How does a small helical protein grip a surface that mixes exposed aromatic rings with charged and polar side chains? It has to cover the greasy parts while leaving the polar groups with partners as good as the water they give up. Our target, an ABC transporter ATPase from a Flammeovirgaceae bacterium, poses this problem.

The target sequence is: MYVQLDKISGNARCWIYTLENVNRNVSEEINKFLTKLCENWMTHGQPVKASYKIYNDSYIILFAEKSISGCSIDDTNRSIREKLNDLSIGIMPNSKIGIFNDEKIVYYDRLSLINKLKEREILNTDKMINTTVQTKDEYDKKWIVEINKSWLVNFIK

The 65-residue minibinder starts as: MRKFTKEEREALKRIAKAAGMDEEAVLAGAESESEDDSDSAFIHLMQGIKDEDLLKELIEILEAN

Backbone model:
Amino acid sequence: MYVQLDKISGNARCWIYTLENVNRNVSEEINKFLTKLCENWMTHGQPVKASYKIYNDSYIILFAEKSISGCSIDDTNRSIREKLNDLSIGIMPNSKIGIFNDEKIVYYDRLSLINKLKEREILNTDKMINTTVQTKDEYDKKWIVEINKSWLVNFIK
Amino acid sequence: MRKFTKEEREALKRIAKAAGMDEEAVLAGAESESEDDSDSAFIHLMQGIKDEDLLKELIEILEAN
């Protein structure tokens, strides 16, 4: 059951997909697909209150309020991957961390990013996309954080 | 889905202990048939460790599998 994002509980789980090679305007088609996916989402024969966010044409964040079975989210993941593949849009590995460089997001491997922080090519006050958020409340509070407020701070002291 | 060697399983247990997590629960999650459960286990491990050598070891395990 699709609901507006501001109506989703703070305890709702979220899942993040980092998009790759979005070089055409396919946002309308992705919005229609995700709205229909949320409208039709069922777990244990019950409708799921669900919503989504497309952030910066680079991320899909999916939200669901009920305890979702591993099988239900794996089926949903498969549907999203199939739809994106039909649109020639890739999904970037979860190992990649997005860092803001001015208004653009640049992606780094975890160890490469730590080295650049030690070398001061990237500053610990630079902002990162925090794809480790797992709830709506965490998304609202911690989606964009300074690197010094993230788990990465443990490796640059 | 992911299959770990004996050495990799021992490393995951050490890393789980260092992160203050239950060793067998972490292994069960990491070896889960559910991709979401497996990915969540690795995310929680990375957030819980403070030792760069353990982080490198964890990343090597993840990339090998």

Every structure and every effect on binding here is a computational judgement, and none is measured. Each design alters the parent sequence, the best so far, and is compared with it. Substitutions are always in the binder, whose third and fourth helices make most of the initial contact.

With Asp39Glu, is binding tightened or loosened? Tightened, the prediction says. Asp39, in helix 3, only grazes the target's Asn94, whereas glutamate hydrogen-bonds to it. The extra methylene probably brings the carboxylate within reach of this target loop. Glu39 enters the parent sequence.

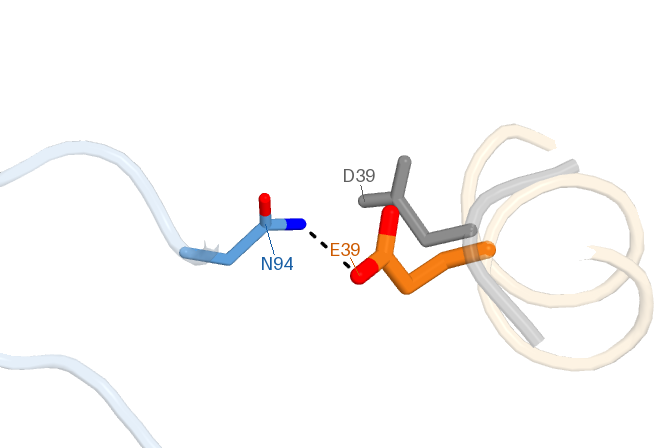
Asp39Glu beside the target's Asn94, with the old side chain gray, the new one orange and target residues blue. These views use one predicted model apiece and draw its polar contacts as dashes; some don't hold up in repeat predictions, and the text doesn't count them.

What impact does Ser34Asn have on binding strength? It is predicted to fall. Ser34, in the loop before helix 3, rests against the target's Gly70, and with asparagine the complex cannot be placed reliably. The amide may fit this spot poorly, though there is no pose to show why. Serine stays.

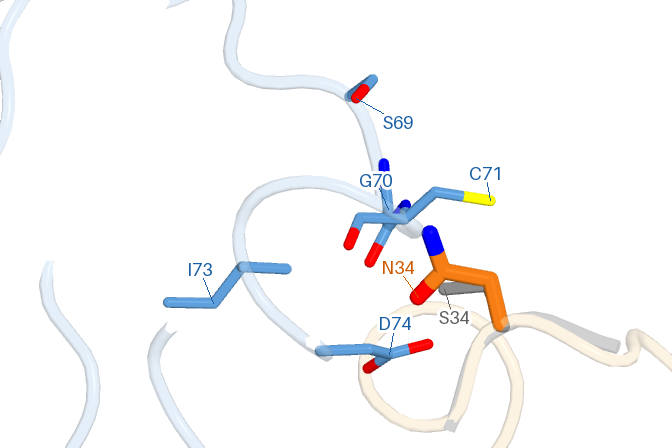
Ser34Asn overlaid on the parent pose, near the target's Gly70, Ile73 and Asp74.

Weaker or stronger: the binder with Gly29Ala and Gln47Asn? Stronger, as modelled. Gln47, in helix 3, hydrogen-bonds to the target's Thr132 and lies against Trp151, while the shorter asparagine only brushes them. The binder's Met46 moves from target Arg110 to Trp151, and the backbone of its Ile49 bonds to target Asn154. Ala29 has no steady contact but may stiffen helix 2. Credit cannot be divided, and both are carried forward.

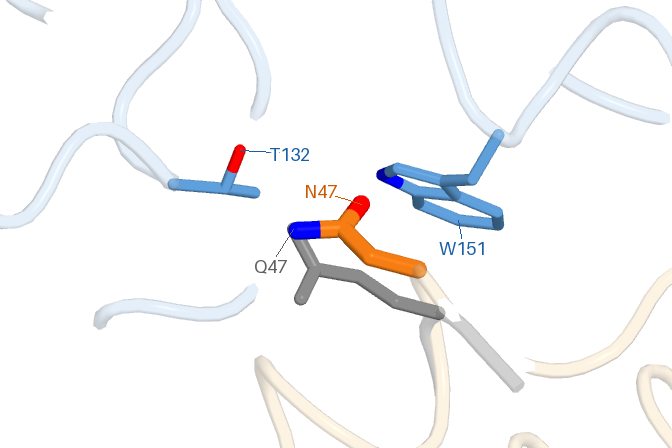
Gln47Asn with the target's Thr132 and Trp151.

Would Glu8Gln, Glu24Asp, Glu33Asp and Gly48Ala together mature affinity? Yes, by the computation. None of these positions touches the target consistently, before or after, so contacts do not explain the gain. Alanine might steady helix 3 better than glycine does. All four join the parent sequence.

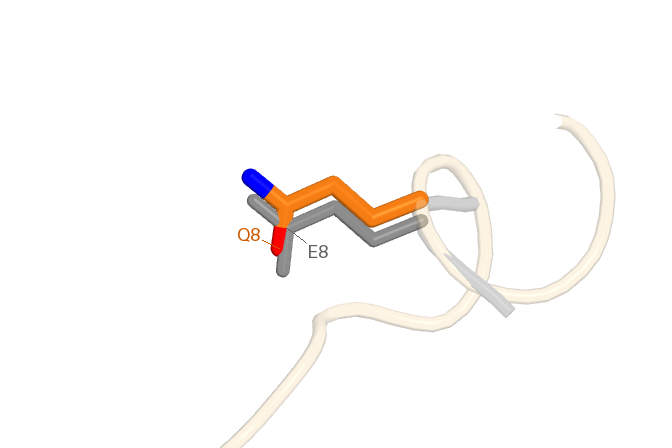
Glu8Gln, with no target residue close enough to draw.

Do Glu39Asn, Leu55Tyr and Lys56Leu tighten or loosen binding? They loosen it greatly, by the look of the model, which finds no trustworthy pose. In the parent, Glu39 sits lightly by the target's Asn94, while in helix 4 Leu55 meets target Trp151, Asn154 and Phe155, and Lys56 meets Phe155. Tyrosine may be too bulky there, but any of the three could be responsible. None is kept.

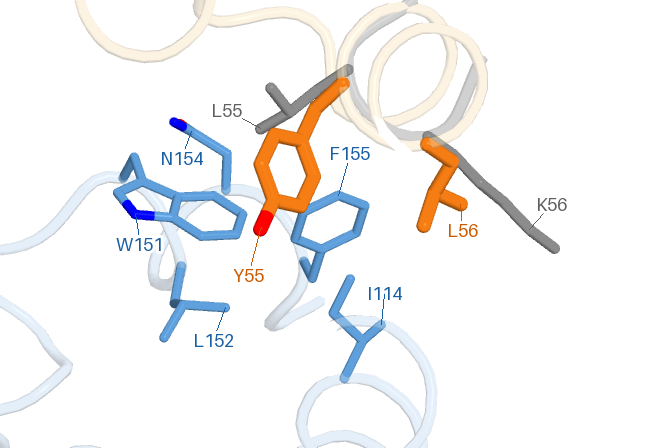
Leu55Tyr and Lys56Leu overlaid on the parent pose, near the target's Trp151, Asn154 and Phe155.

How do Ala25Glu, Asp36Lys and Ser40Leu affect binding strength? It is expected to rise. Asp36, in helix 3, has a salt bridge to the target's Arg13, a hydrogen bond to Trp15 and contact with Ile73. Lysine instead lies along Trp15, Tyr17 and Asn77 and bonds to the backbone of Ile16, a natural role for a long hydrocarbon chain tipped with an amine. Leu40 trades serine's hydrogen bond to target Gln134 for packing against Thr132 and Gln134, while Glu25 stays off the interface.

The pose shifts, so that the binder's Asp37 takes over the Arg13 salt bridge and its Glu39 reaches the backbone of Asn94. The gain belongs to the set, and all three pass into the parent sequence.

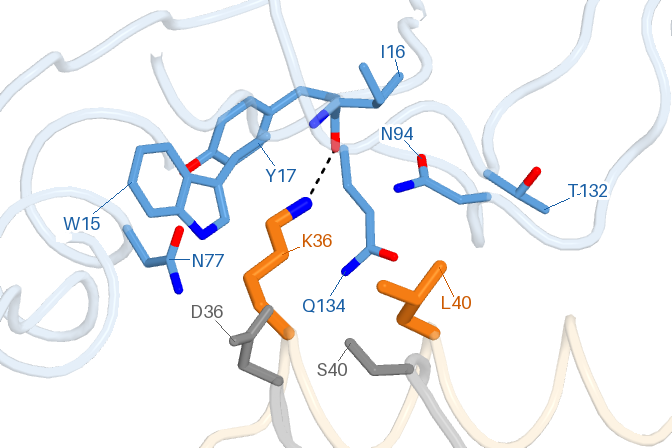
Asp36Lys and Ser40Leu with the target's Trp15, Ile16, Tyr17, Asn77, Thr132 and Gln134.

Is the binder weaker or stronger with Ser34Asn, Lys36Ser and Glu39His? Much weaker, in prediction, with no dependable pose. Serine presumably cannot span the aromatic surface that Lys36 covers, and histidine may not reproduce the bonds of Glu39 to target Asn94. Asn34 has also fared poorly alone, so the blame is unresolved. The parent stands.

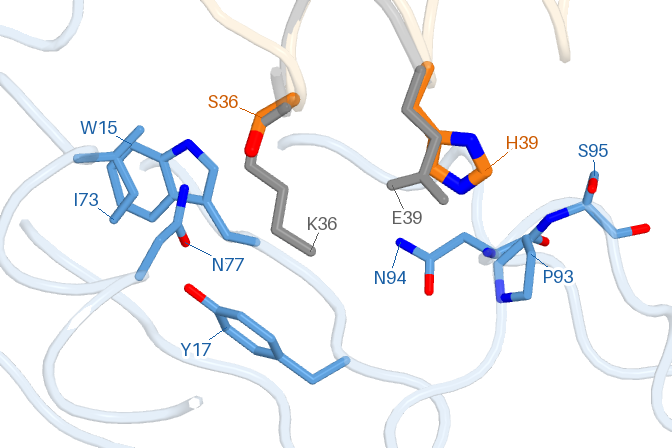
Glu39His and Lys36Ser overlaid on the parent pose, near the target's Trp15, Tyr17 and Asn94.

Are Ser34Leu, Leu40Gln and Ile43Asn an affinity-maturing set? No, computed affinity erodes. Leu34 gains contact with the target's Gly70 and Asp74, but Gln40 leaves Thr132 and Gln134 for the backbone of Cys14. Of the target residues that Ile43 touches, Asn94, Ser95 and Thr132, asparagine retains only Thr132. The pose shifts and the salt bridge from Asp37 to target Arg13 goes. This stretch of helix 3 seems to prefer nonpolar side chains, and the design is dropped.

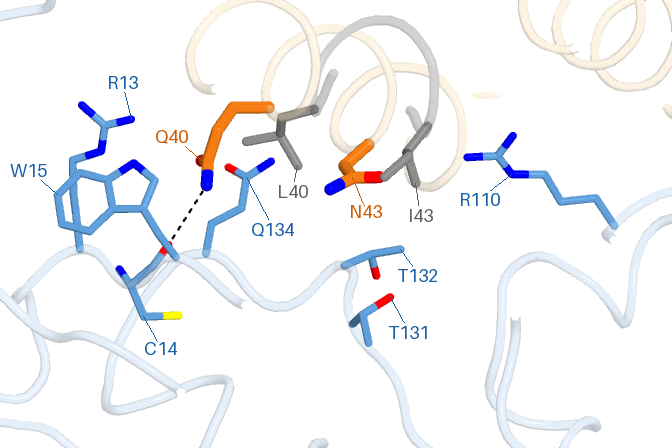
Leu40Gln and Ile43Asn with the target's Cys14, Thr132 and Gln134.

With Ile43Leu alone, is binding tighter or looser? Looser, it is predicted. Leucine keeps the target's Asn94 but loses Ser95 and Thr132, and the binder's Glu39 abandons Asn94 for a salt bridge with Arg81. Since these side chains are isomers, shape probably matters here as well as greasiness. Ile43 stays.

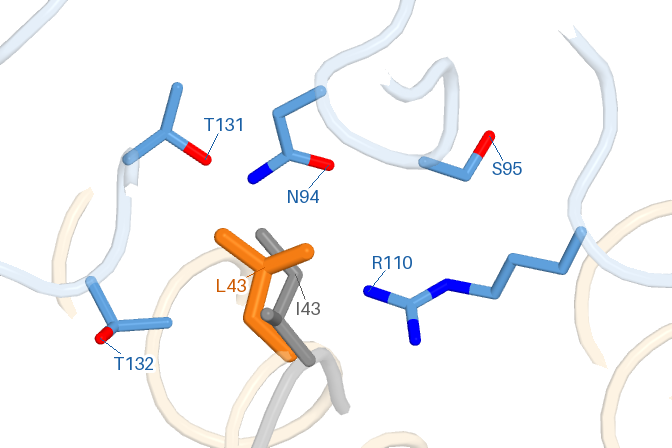
Ile43Leu with the target's Asn94, Ser95 and Thr132.

What do Glu39Tyr, Ile43Val, Met46Leu and Glu52Gln do to binding strength? The modelled strength drops sharply, and the binder docks differently. Tyr39 leaves the target's Asn94 for Lys118 and Phe155, and Val43 merely skims Leu111 and Phe155. Leu46 adds Trp151 and Phe155 to its Arg110 contact, while Gln52 gives up the Lys118 salt bridge for Asn94 and Thr131. These new contacts apparently do not repay the lost arrangement, and nothing is retained.

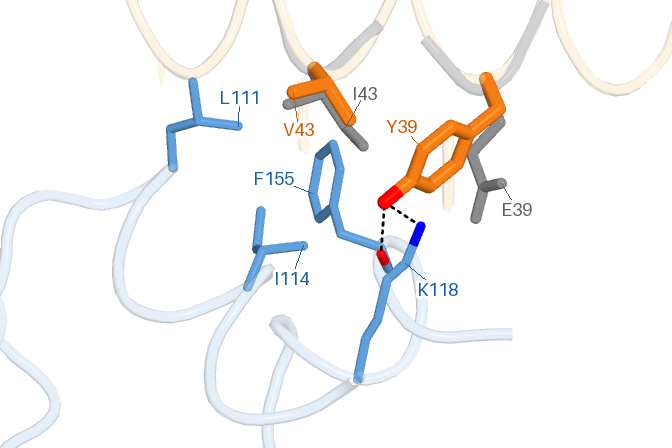
Glu39Tyr and Ile43Val, with the old binder overlaid on the new pose, near the target's Leu111, Lys118 and Phe155.

Weaker or stronger: the binder with Ala30Leu, His44Met and Glu52Leu? Stronger, by prediction. Leu52, in helix 4, forfeits the salt bridge to the target's Lys118 but still lies against Phe155, a plausible partner for a hydrocarbon. Exposed salt bridges often earn little because water competes for both charges. Met44 touches target Thr132 as histidine does, and Leu30 has no lasting contact. No one substitution can claim the gain, and all three enter the parent sequence.

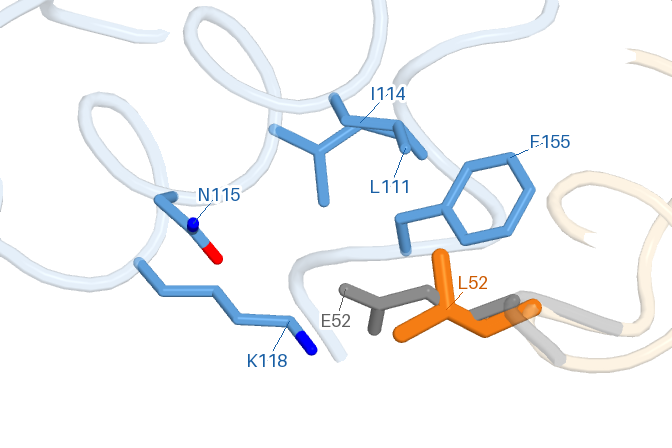
Glu52Leu with the target's Leu111, Lys118 and Phe155.

Would Lys36Glu, Ala41Leu and Met44Leu count as affinity maturation? No, predicted affinity erodes badly. Glu36 bonds to the target's Asn77 but lets go of Trp15, Ile16 and Tyr17. Leu41 stays clear of the target and Leu44 still meets Thr132, while the binder's Glu39 and Ile43 lose contacts. The charge reversal is the likeliest cause, though it is not isolated. The parent is unchanged.

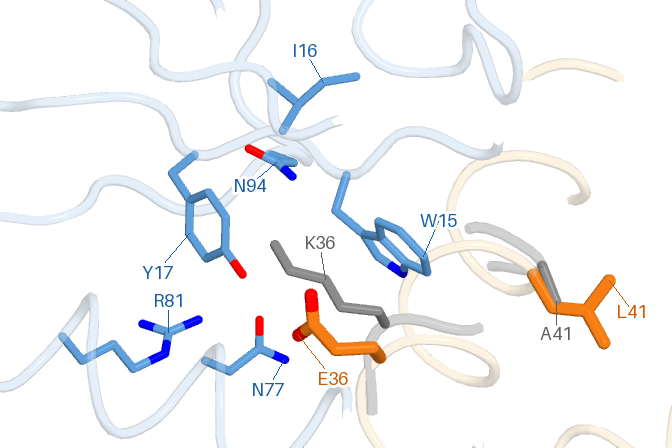
Lys36Glu and Ala41Leu near the target's Trp15, Ile16, Tyr17 and Asn77.

Do Lys36Asp and Asn47Gln tighten or loosen binding? They loosen it considerably in the model, although both restore starting residues. Asp36 regains the target's Arg13, Trp15 and Ile73, but the binder's Asp37 loses Arg13 and its Glu39 loses hydrogen bonds to Asn94. Asn47, which in this parent bonds to target Arg110 and Trp151, gives way to a glutamine bonded to Thr132. The later network appears to be worth more, and it is the one kept.

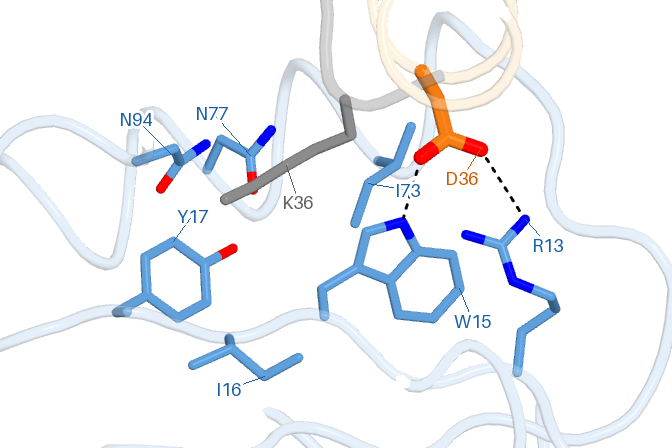
Lys36Asp with the target's Arg13, Trp15, Tyr17 and Ile73.

What is the impact of Glu39Ala, Asp51Leu and Leu55Tyr? Binding strength is expected to fall steeply, and no credible pose emerges. Alanine has no carboxylate to offer the target's Asn94, and tyrosine may crowd the spot that Leu55 fills among Arg110, Leu111 and Phe155. Asp51, in a loop, has only a glancing contact with Phe155 to lose. All three are discarded.

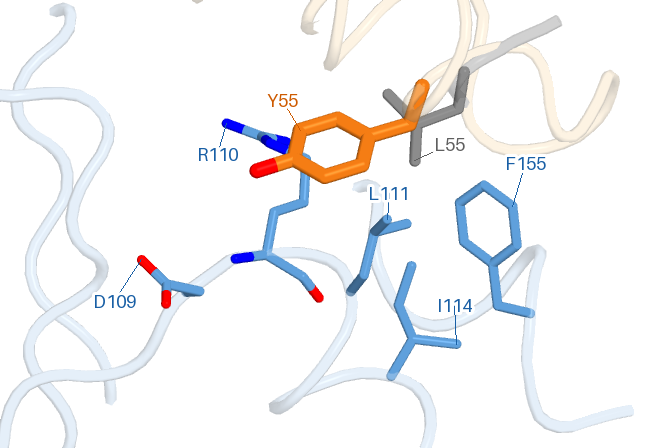
Leu55Tyr overlaid on the parent pose, near the target's Arg110, Leu111 and Phe155.

Is the binder stronger or weaker with Glu35Asp, Glu39Gly and Asn47Asp? Far weaker, as computed, and in a different pose. Asp47 forms a salt bridge with the target's Arg110 but loses Trp151, and Asp35 loses faint contacts with Asp74 and Arg81. Glycine at 39 surrenders the Asn94 bonds and may also loosen helix 3. The parent remains.

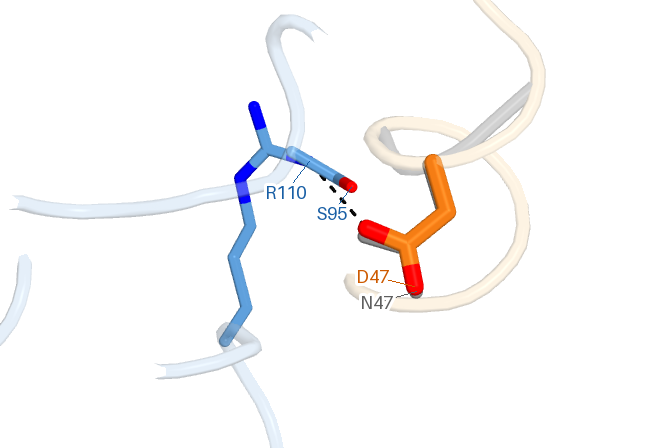
Asn47Asp, with the old binder overlaid on the new pose, near the target's Ser95 and Arg110.

Do Lys36Ile, Asn47Tyr and Ile49Phe mature affinity? No, the prediction is a severe loss, with no settled pose. Isoleucine lacks an amine for the backbone of the target's Ile16, and tyrosine may be too large between Arg110 and Trp151. Phe49 adds bulk to a loop that only brushes target Phe155. These effects cannot be separated, and none goes forward.

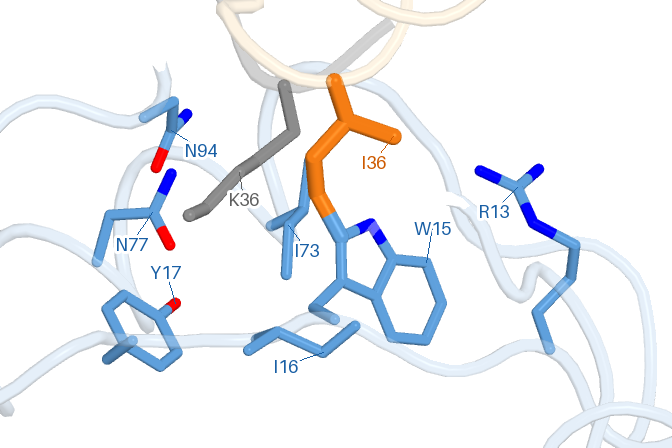
Lys36Ile near the target's Trp15, Ile16, Tyr17 and Asn77.

With Ile43Gly and Met44Tyr, is binding tightened or loosened? Greatly loosened, to judge by the model, which cannot seat the binder with any certainty. Glycine removes the side chain that fits against the target's Asn94, Ser95 and Thr132, and tyrosine puts a rigid ring where flexible Met44 meets Thr132. Either could be costly, and both are rejected.

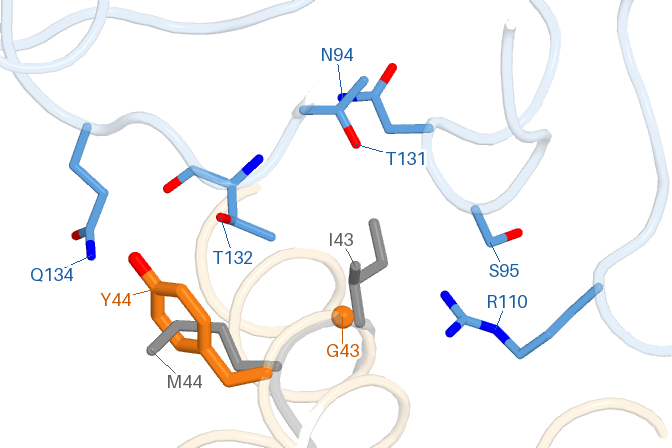
Ile43Gly and Met44Tyr overlaid on the parent pose, near the target's Asn94, Ser95 and Thr132.

How does Ile49Val affect binding strength? It is predicted to stay about the same. Both side chains only skim the target's Phe155 from their loop, so the missing carbon probably contributes little. The parent keeps Ile49.

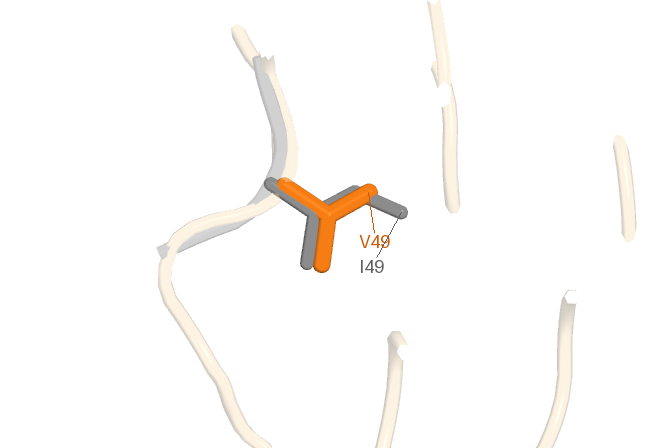
Ile49Val, with no target residue close enough to draw.

Weaker or stronger: the binder with Met46Leu? Much weaker, by the calculation. Leucine lies against the target's Arg110 just as methionine does, though the binder's Leu40 loses Thr132. Methionine's flexible, unbranched chain may seat helix 3 better, but the contacts hardly explain so large a drop. Met46 stays.

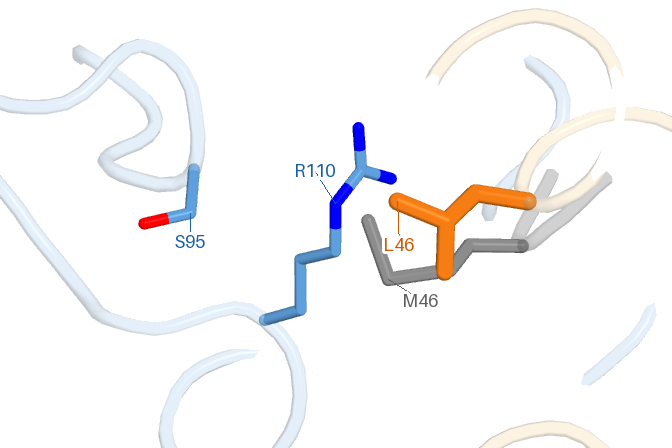
Met46Leu with the target's Ser95 and Arg110.

The best design overall is therefore the one that introduces Ala30Leu, His44Met and Glu52Leu. It is predicted to bind far better than the starting binder, with a confidently modelled interface.

Its sequence is: MRKFTKEQREALKRIAKAAGMDEDEVLAALESDSEKDSELAFIMLMNAIKDLDLLKELIEILEAN

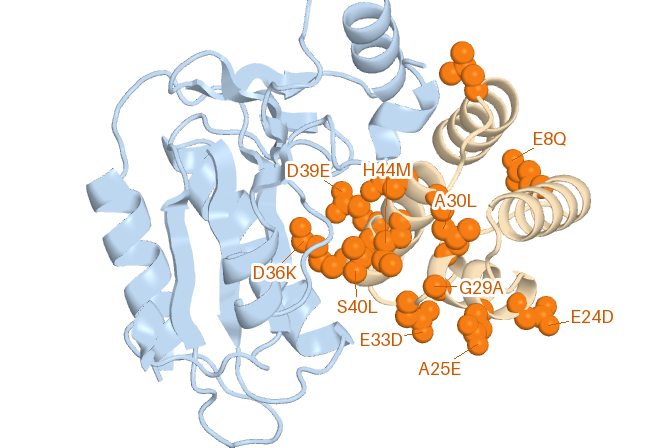
The whole final complex, with the target pale blue, the binder pale orange and side chains that differ from the start as orange spheres.

So what does this target want from a binder? The predictions favor a helix 3 with lysine at 36 along the target's Trp15 and Tyr17, aspartate at 37 opposite Arg13, and glutamate at 39 reaching Asn94. Further along they favor nonpolar Leu40, Ile43 and Met44 around target Thr132, Met46 against Arg110, and a small neutral amide at 47 bonding to Arg110 and Trp151. From helix 4, the binder's Leu52, Leu55 and Ile59 cover the greasy patch formed by target Leu111 and Phe155.

Single substitutions give the firmest evidence, and they favor glutamate over aspartate at 39 while warning against asparagine at 34 and leucine at 43 or 46. Combined substitutions suggest, less certainly, avoiding acidic or short side chains at 36, any replacement of Glu39, and tyrosine at 44, 47 or 55.